Antibody design against a bacterial mRNA interferase

Target, the mRNA interferase: MNLYSRGDVVLVDLSNGTPNSTSQFVSPAVVISSDTLNANLDTLIVCPIVDANGISESRIGATFLPQDVTGLGKNSIILSFQIRSIDRNRIIRRVGSLPALYMEQVQDGVSAALELH

Starting antibody Fv: VH: QVQLVQSGAEVKKPGSSVKVSCKASGGTIYNYPLSWVRQAPGQGLEWMGGIFPLADYINYAQKFQGRVTITADESTSTAYMELSSLRSEDTAVYYCAREDEKVEALAFWGQGTLVTVSS VL: DIQMTQSPSSLSASVGDRVTITCRASQSIDNDLNWYQQKPGKAPKLLIYAADSLQSGVPSRFSGSGSGTDFTLTISSLQPEDFATYYCQQSYEPPLTFGQGTKVEIK

The predicted pose of the binder on its target:
């Protein structure tokens, strides 16, 4: 079983649990849960990544990722206010890792959303 | 079990292009990551790039960026790799290889396609 | 790019020998390390994924170990069909890079 670490960019199967012949939805996300939890639980905590749609600036809760940063091949936004728990078995594969600068912005957004000090 | 069948061997002149096909049977290529890997005579394995159509995801090794195009056709379960501006050092066996469900490794391999670039 | 360095480049061994091949990554790749076997004229065959997970249909004499930067493929008792070239490969991030290969030959 492959291991996933905090800061990993992963492709996640968000299908409704429908069998092989139905539509599948695969979406990128960044792992924000600690590596201690990642190693010991069946779930991980992630923030979704969406297309930037012409946006090229970051703000709290919405971190801009240039297309060549994470292996996604397109400009993207991390939605750090949209914190989600997923079963690890929904992860299809790892495609990259956030550089520390971008992970710090995500962490700031998560901390702001949860009023952590 | 999925089987990957590639198009036949090709002989090409320098400066031309080649397009190799990789057809899946007993499975699909659309829902799983698929890579192209080449091997020059007597040499090791070299990853050229990969595609995962369901995720709208394509990645090329920097060495081939601008010369390689990887595509997939869901209706025919066929992936393609096109390499342009061919040189003699592009003489190699070209493999397609697909990952398996929840296995981040190349579990299924095509038989290989020899591309010879001769002056 | 993550460079993968195998050692040795080749080795000679006898049937029944214990064979060890090492692979080093230029940076941590967690456990995202795969091993492949390739015989002349054939496509590579997956042996080990996620550093230590045995692929279906692969004999139990093959095992993998390691994490981070240092990984090992072990064949506990070499068989005649195991004379081949072995490659490690990282699946941690693109470009997915291979080691240079280790040729295992009959002594």
């Amino acid at each position: 079983m492959n291991l996933y670490s905090r800061g990993d960019v992963v492709l996640v199967d968000l299908s409704n649990g429908t069998p092989n012949s139905t539509s599948q939805f695969v979406s990128p996300a960044v792992v924000i849960s600690s590596d201690t939890l990642n190693a010991n639980l069946d779930t991980l905590i992630v923030c979704p990544i969406v297309d930037a749609n012409g946006i090229s600036e970051s703000r709290i809760g919405a971190t801009f990722l240039p297309q060549d940063v994470t292996g996604l091949g397109k400009n993207s936004i991390i939605l750090s206010f949209q914190i989600r728990s997923i079963d690890r078995n929904r992860i299809i594969r790892r495609v990259g890792s956030l550089p520390a600068l971008y992970m710090e912005q995500v962490q700031d957004g998560v901390s702001a959303a949860l009023e952590l000090h | 079990q999925v089987q990957l069948v590639q198009s036949g061997a090709e002989v090409k002149k320098p400066g031309s292009s080649v397009k190799v096909s990789c057809k899946a049977s007993g499975g699909t290529i659309y829902n799983y990551p698929l890579s192209w890997v080449r091997q020059a005579p007597g040499q090791g394995l070299e990853w050229m790039g990969g595609i995962f159509p369901l995720a709208d995801y394509i990645n090329y090794a920097q060495k081939f960026q601008g010369r390689v195009t990887i595509t997939a056709d869901e209706s025919t379960s066929t992936a393609y790799m096109e390499l342009s501006s061919l040189r003699s050092e592009d003489t190699a066996v070209y493999y397609c290889a697909r990952e398996d469900e929840k296995v981040e490794a190349l579990a299924f391999w095509g038989q290989g396609t020899l591309v010879t670039v001769s002056s | 790019d993550i460079q993968m360095t195998q050692s040795p480049s080749s080795l000679s061994a006898s049937v029944g020998d214990r064979v060890t091949i090492t692979c080093r990554a230029s940076q941590s790749i967690d456990n995202d390390l795969n091993w492949y076997q390739q015989k002349p004229g054939k496509a590579p065959k997956l042996l080990i994924y996620a550093a230590d997970s045995l692929q279906s249909g692969v004999p139990s004499r093959f095992s993998g170990s390691g994490s981070g930067t240092d990984f090992t493929l072990t064949i506990s008792s070499l068989q005649p069909e195991d004379f081949a070239t072995y490659y490690c490969q990282q699946s941690y991030e693109p470009p997915l890079t291979f080691g240079q290969g280790t040729k295992v030959e009959i002594k």

The site includes the target's strand residues Leu11, Val26 and Ile92 to Val95, along with its N-terminal loop. Antibody residues are marked VH or VL, and unmarked residues belong to the target. Numbering is sequential along each chain. All structures and binding effects here are predicted by computation, not measured in a laboratory. Each mutant is compared with its parent sequence, the best design so far.

1. How does VH Lys102→Asn alter recognition of the target? Prediction: recognition improves. Both side chains lie against Asn89 from CDR-H3, so the local contact does not explain the gain. Elsewhere, VH Tyr32 reaches Asn20 and VH Pro33 meets Ile92, while VH Asn59 loses its hydrogen bond to Gly71. Shedding a positive charge near the target's arginines may help. This mutant becomes the parent sequence.

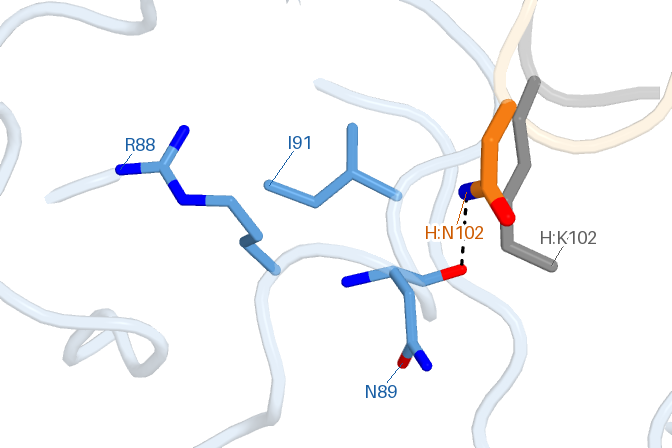
VH Lys102→Asn beside Arg88, Asn89 and Ile91, with the old side chain gray, the new one orange and target residues blue. Here and below, any dashes link polar atoms that lie close in one sampled model; the description keeps to bonds found in a majority of the models.

2. Is binding gained or reduced with VH Asn31→Lys? Prediction: reduced. The asparagine in CDR-H1 hydrogen-bonds to Gln24, whereas lysine finds no lasting partner in this setting. Losing that bond without compensation probably accounts for the drop. The parent sequence stays.

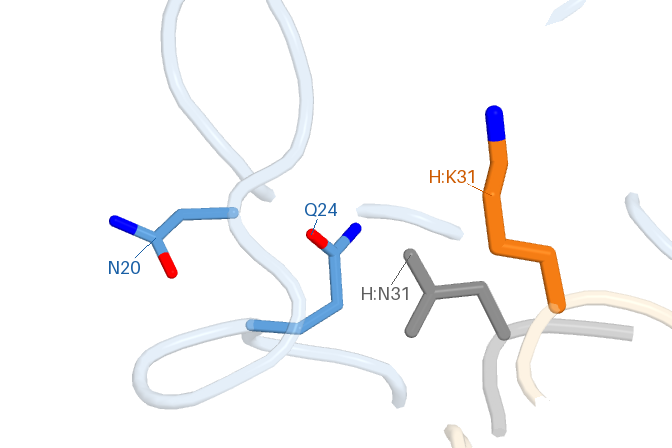
VH Asn31→Lys with target Asn20 and Gln24.

3. Do VH Pro33→Tyr, VH Asp56→Gln and VL Asn31→Phe raise, lower or preserve binding? Prediction: they lower it sharply. In the parent sequence, VH Pro33 rests on Ile92 and Arg93, VH Asp56 pairs with Lys74, and VL Asn31 hydrogen-bonds to the backbone of Met1 and Leu3, which a phenylalanine side chain cannot do. The mutant cannot be placed reliably on the target, leaving the cause unresolved, and is discarded.

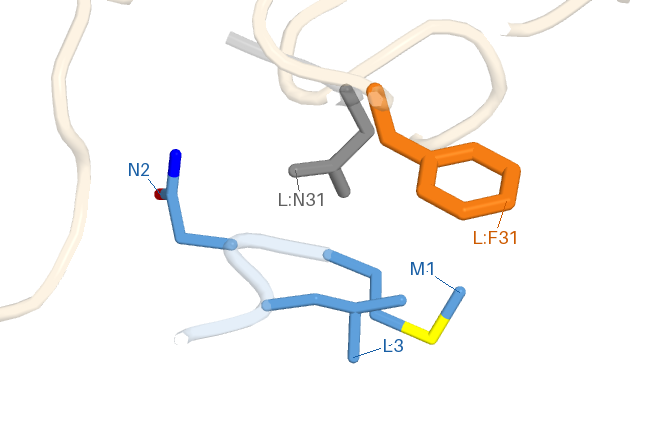
VL Asn31→Phe with target Met1, Asn2 and Leu3.

4. What is the impact of VH Glu104→Gln, VL Asp30→Arg and VL Pro94→Phe on binding strength? Prediction: it increases. VH Gln104 gives up Tyr4 but bonds to Asn2 through its own backbone. VL Arg30 replaces a like-charge encounter with Asp8 by a salt bridge, though it sits near the positive Arg94. VL Phe94 covers Arg93 and Val95, where proline only grazed Val95. Charge pairing and fuller packing could both contribute. All three swaps are kept.

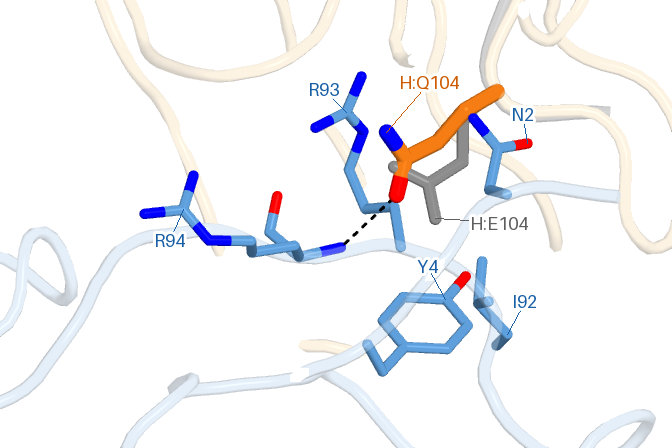
VH Glu104→Gln with target Asn2, Tyr4, Arg93 and Arg94.

5. Should VH Pro33→Phe and VH Glu101→Arg go into affinity maturation? Prediction: yes; they seem to boost binding greatly. VH Glu101 only skimmed Pro19 and Asn20, but arginine forms a salt bridge with Asp13, bonds to the Asn20 backbone and leans on Ile92. VH Phe33 retains proline's contact with Arg93, though not with Ile92. Reaching the acidic Asp13 is a plausible reason, but neither swap is tested alone. Both carry forward.

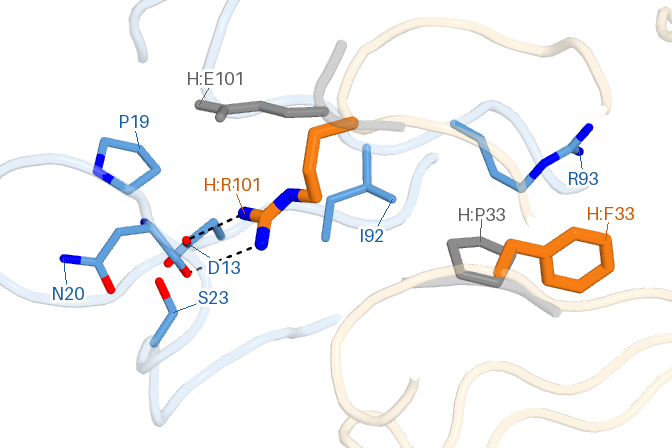
VH Glu101→Arg and VH Pro33→Phe with target Asp13, Asn20, Ile92 and Arg93.

6. What do VH Leu54→Gly, VL Glu93→Asp and VL Phe94→Tyr do to binding? Prediction: they impair it. Glycine surrenders most of leucine's packing against Gln24 and Val26 and may loosen CDR-H2. Either acid at VL 93 scarcely reaches Arg94. VL Tyr94 keeps Val95 but trades packing on Arg93 for a hydrogen bond. Lost packing may be the cost, and the parent sequence is retained.

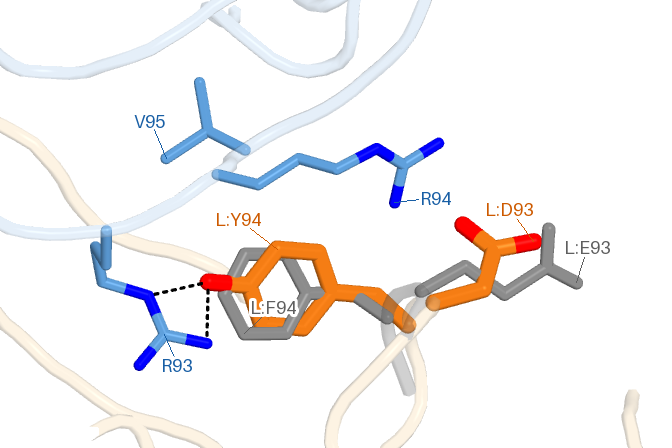
VL Phe94→Tyr and VL Glu93→Asp with target Arg93, Arg94 and Val95.

7. How do VH Leu54→Phe, VH Arg101→Tyr and VL Ser91→Arg alter recognition? Prediction: it worsens severely. The swaps remove the arginine paired with Asp13, enlarge the side chain facing Gln24 and Val26, and put a long cation where serine lay close to Asn2 and Arg93. Crowding or repulsion is conceivable, but the mutant yields no trustworthy complex to inspect. None is kept.

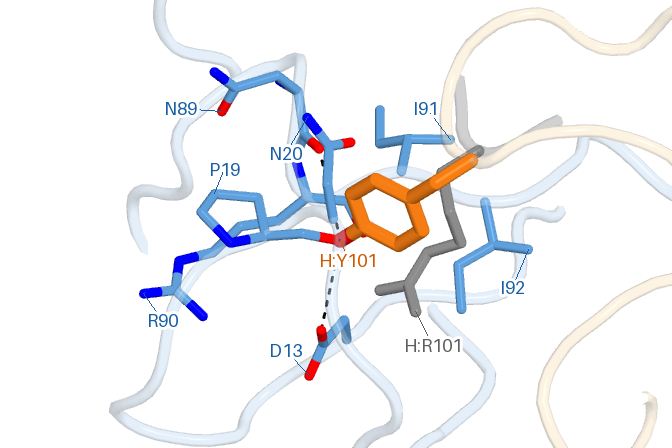
VH Arg101→Tyr with target Asp13, Pro19, Asn20 and Asn89 to Ile92.

8. Is binding gained or reduced with VH Asn31→Lys, VH Phe52→Val and VH Leu54→Ala? Prediction: gained. VH Lys31 keeps asparagine's bond to the Ser21 backbone, adds a salt bridge to Asp13 and touches Val26. In CDR-H2, valine still holds Leu11 and Ile92 but releases Val26, while alanine holds Val26 but releases Gln24. The same lysine was unfavorable in mutant 2, so its value seems to depend on its surroundings, perhaps on room left by smaller neighbors. All three enter the parent sequence.

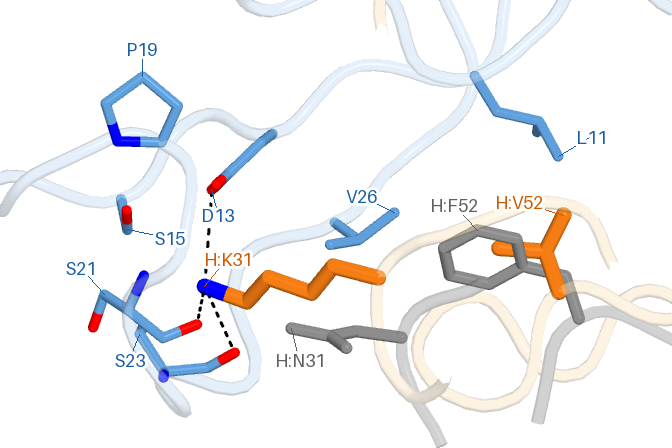
VH Asn31→Lys and VH Phe52→Val with target Leu11, Asp13, Ser21 and Val26.

9. Do VH Tyr57→Val, VH Arg101→Phe and VH Asn102→Ser raise, lower or preserve binding? Prediction: they roughly preserve it. VH Val57 keeps Leu11 and Leu72 but loses Val95. VH Ser102 bonds to the Ile91 and Ile92 backbone, giving up Tyr4, Arg88 and Asn89. VH Phe101 forfeits the salt bridge but spreads across Asp13, Pro19, Asn20, Arg90 and Ile92, which may offset these losses. The parent sequence stands.

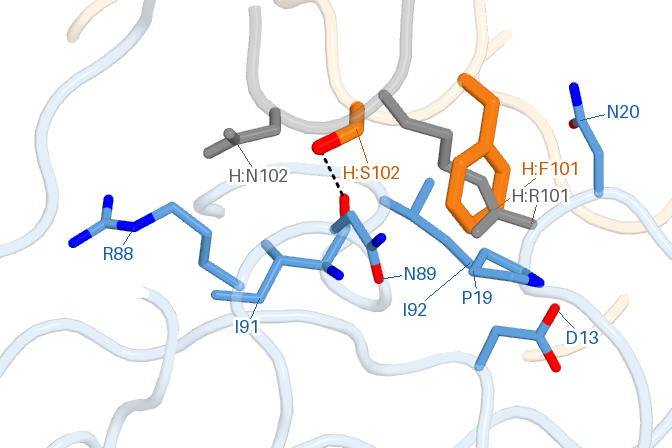
VH Arg101→Phe and VH Asn102→Ser with target Asp13, Arg88, Asn89, Ile91 and Ile92.

10. What impact does VH Tyr30→Leu have on binding strength? Prediction: it is essentially unaffected. Tyrosine brushes Thr22 and Ser23, and leucine brushes Gln24. This CDR-H1 position lies at the rim of the interface, where neither side chain appears to contribute much. The swap is not adopted.

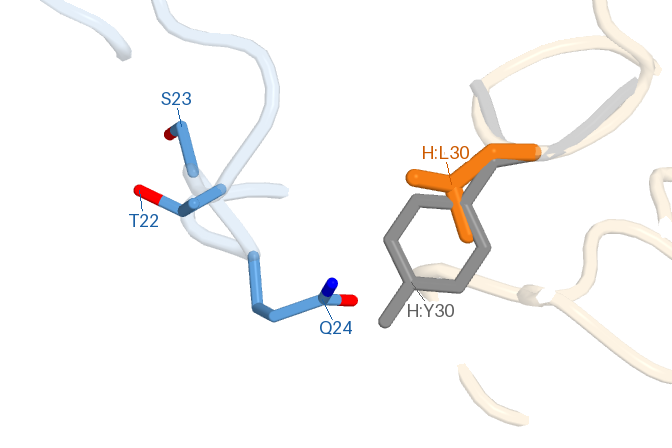
VH Tyr30→Leu with target Thr22, Ser23 and Gln24.

11. Should VH Asn59→Gly, VH Arg101→Tyr and VL Arg30→Lys go into affinity maturation? Prediction: optional; binding seems unaffected. VH 59 has no stable contact either way. VH Tyr101 replaces the Asp13 salt bridge with a hydrogen bond and lies along Asn89 to Ile92. VL Lys30 keeps the bond to Ser5 but loses Asp8. Tolerance of the tyrosine here suggests that it was not solely responsible for the drop in mutant 7. The parent sequence stays.

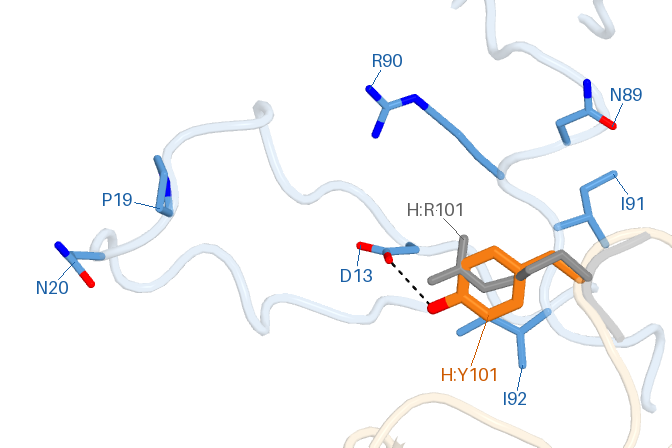
VH Arg101→Tyr with target Asp13, Asn89, Arg90, Ile91 and Ile92.

12. What do VH Ala54→Leu, VH Tyr57→Leu and VH Arg101→Leu do to binding? Prediction: they impair it. VH Leu54 regains Gln24, but VH Leu57 keeps only Val95, letting go of Leu11 and Leu72. VH Leu101 touches Ile92 and abandons Asp13. It offers neither arginine's charge nor a ring's broad face, a possible cause, although the other swaps may share the blame. All are dropped.

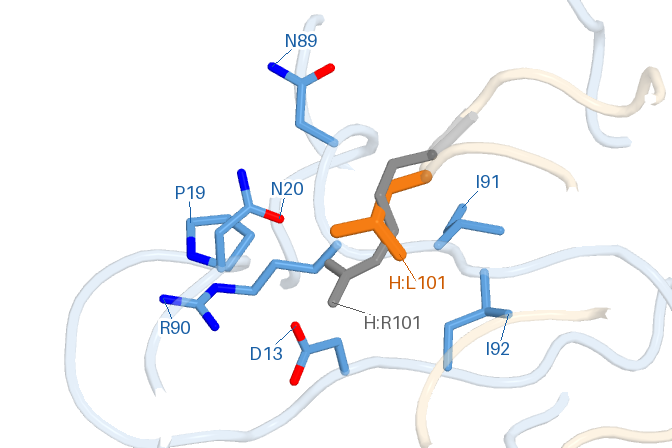
VH Arg101→Leu with target Asp13, Pro19, Asn20 and Ile92.

13. How do VH Tyr32→Ile and VL Phe94→Tyr alter recognition? Prediction: it worsens. VH 32 makes only glancing contact before and after. VL Tyr94 stays on Val95 but no longer presses against Arg93. Together with mutant 6, this suggests that an added hydroxyl suits this CDR-L3 position poorly, though it is never tested alone. Neither swap is kept.

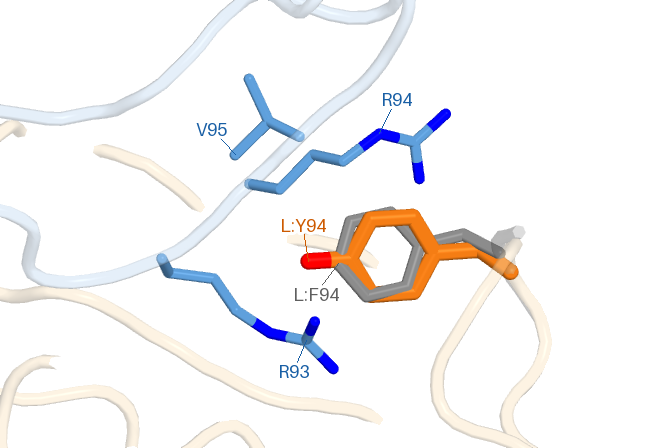
VL Phe94→Tyr with target Arg93, Arg94 and Val95.

14. Is binding gained or reduced with VL Arg30→Asn? Prediction: neither; it is about the same. Asparagine loses the hydrogen bond to Ser5 and the salt bridge to Asp8. It also removes a positive charge beside Arg94, which now pairs with VL Asp32, so the effects may cancel. The parent sequence keeps its arginine.

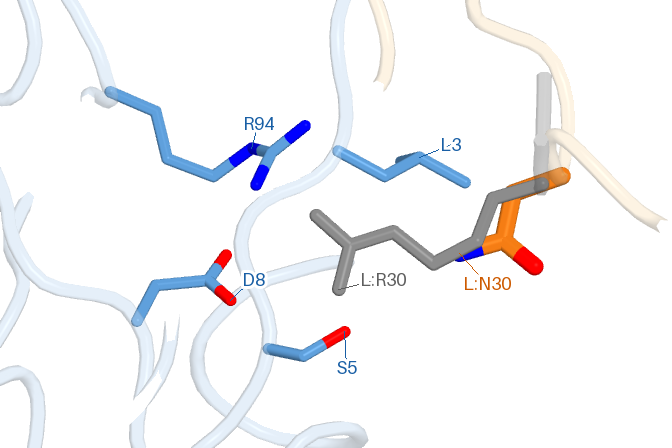
VL Arg30→Asn with target Leu3, Ser5, Asp8 and Arg94.

15. Do VL Asp52→Ser, VL Ser91→Gly and VL Tyr92→Phe raise, lower or preserve binding? Prediction: they broadly preserve it. VL 52 remains at the edge of Met1. VL 91 and VL 92 still bond to Arg93 and Arg94 through their own backbones, which probably explains the tolerance, and phenylalanine lies on Arg94 as tyrosine did. The swaps are set aside.

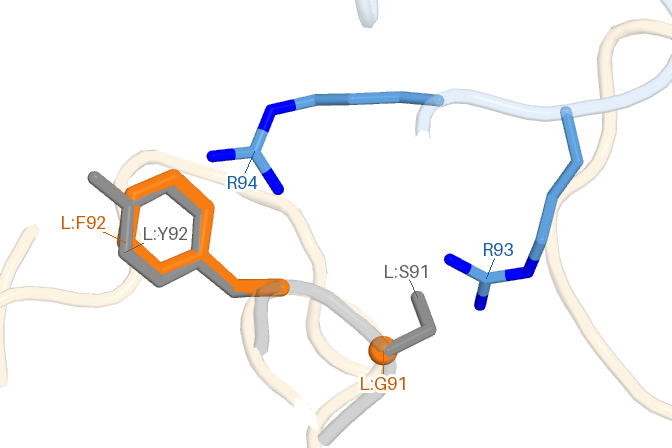
VL Tyr92→Phe and VL Ser91→Gly with target Arg93 and Arg94.

16. What is the impact of VH Lys31→Asn, VH Tyr57→Phe and VH Gln104→Val on binding strength? Prediction: it is little changed. VH Asn31 holds Asp13 by a hydrogen bond in place of the salt bridge. VH Phe57 keeps Leu11 and Val95 but not Leu72. VH Val104 retains Asn2 and Arg93 while losing the bond to the Arg94 backbone. Enough of each role apparently survives. The parent sequence stands.

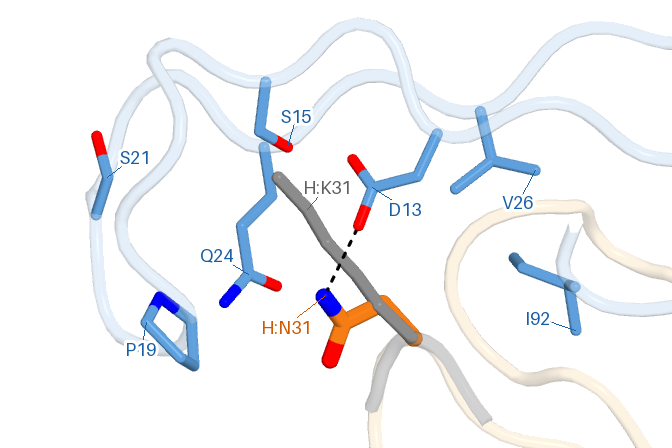
VH Lys31→Asn with target Asp13, Ser21 and Val26.

The best design overall is mutant 8, which also carries the swaps from mutants 1, 4 and 5. It is predicted to bind far better than the start, and its interface is modelled with confidence.

Final sequence: VH: QVQLVQSGAEVKKPGSSVKVSCKASGGTIYKYFLSWVRQAPGQGLEWMGGIVPAADYINYAQKFQGRVTITADESTSTAYMELSSLRSEDTAVYYCAREDRNVQALAFWGQGTLVTVSS VL: DIQMTQSPSSLSASVGDRVTITCRASQSIRNDLNWYQQKPGKAPKLLIYAADSLQSGVPSRFSGSGSGTDFTLTISSLQPEDFATYYCQQSYEFPLTFGQGTKVEIK

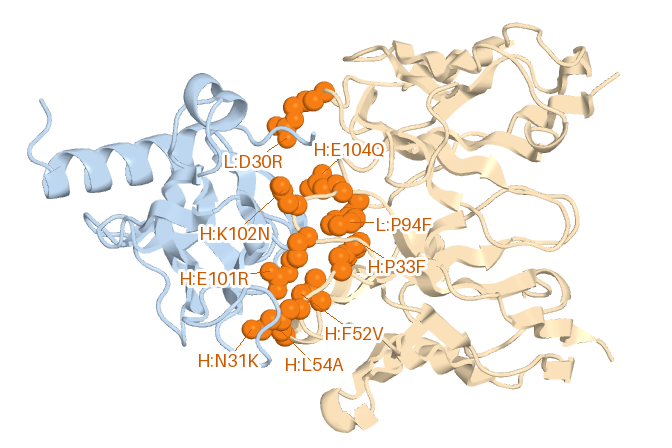
The whole final complex, with the target pale blue, the binder pale orange and side chains that differ from the start as orange spheres.

What does this target want from a binder? The predictions favor close cover of the strand from Ile92 to Val95. VH Phe33 and VL Phe94 lay rings against Arg93, VH Glu99 supplies its opposite charge, and the CDR-L3 backbone bonds to Arg93 and Arg94. The hydrophobic patch around Leu11 and Val26 suits compact nonpolar residues at VH 52 and VH 54, at least alongside VH Lys31, and a VH 57 side chain that reaches Leu11.

They also favor engaging Asp13 from VH 31 and VH 101. Positive charges serve, but asparagine at VH 31 or an aromatic ring at VH 101 does comparably in the combinations tried. Neutral residues suit VH 102 and VH 104, while polar VL Asn31 and VL Asp32 hold the target's N-terminus. At VL 30, arginine and asparagine do about equally well.

The predictions argue against acids facing Asp8 or Asp13, glycine at VH 54, leucine at VH 101 and tyrosine at VL 94. Bulky replacements at VL 31, VL 91 or VH 54, tyrosine at VH 33 and loss of VH Asp56 also warrant caution. Each of these warnings rests on swaps made in groups, so each remains an inference.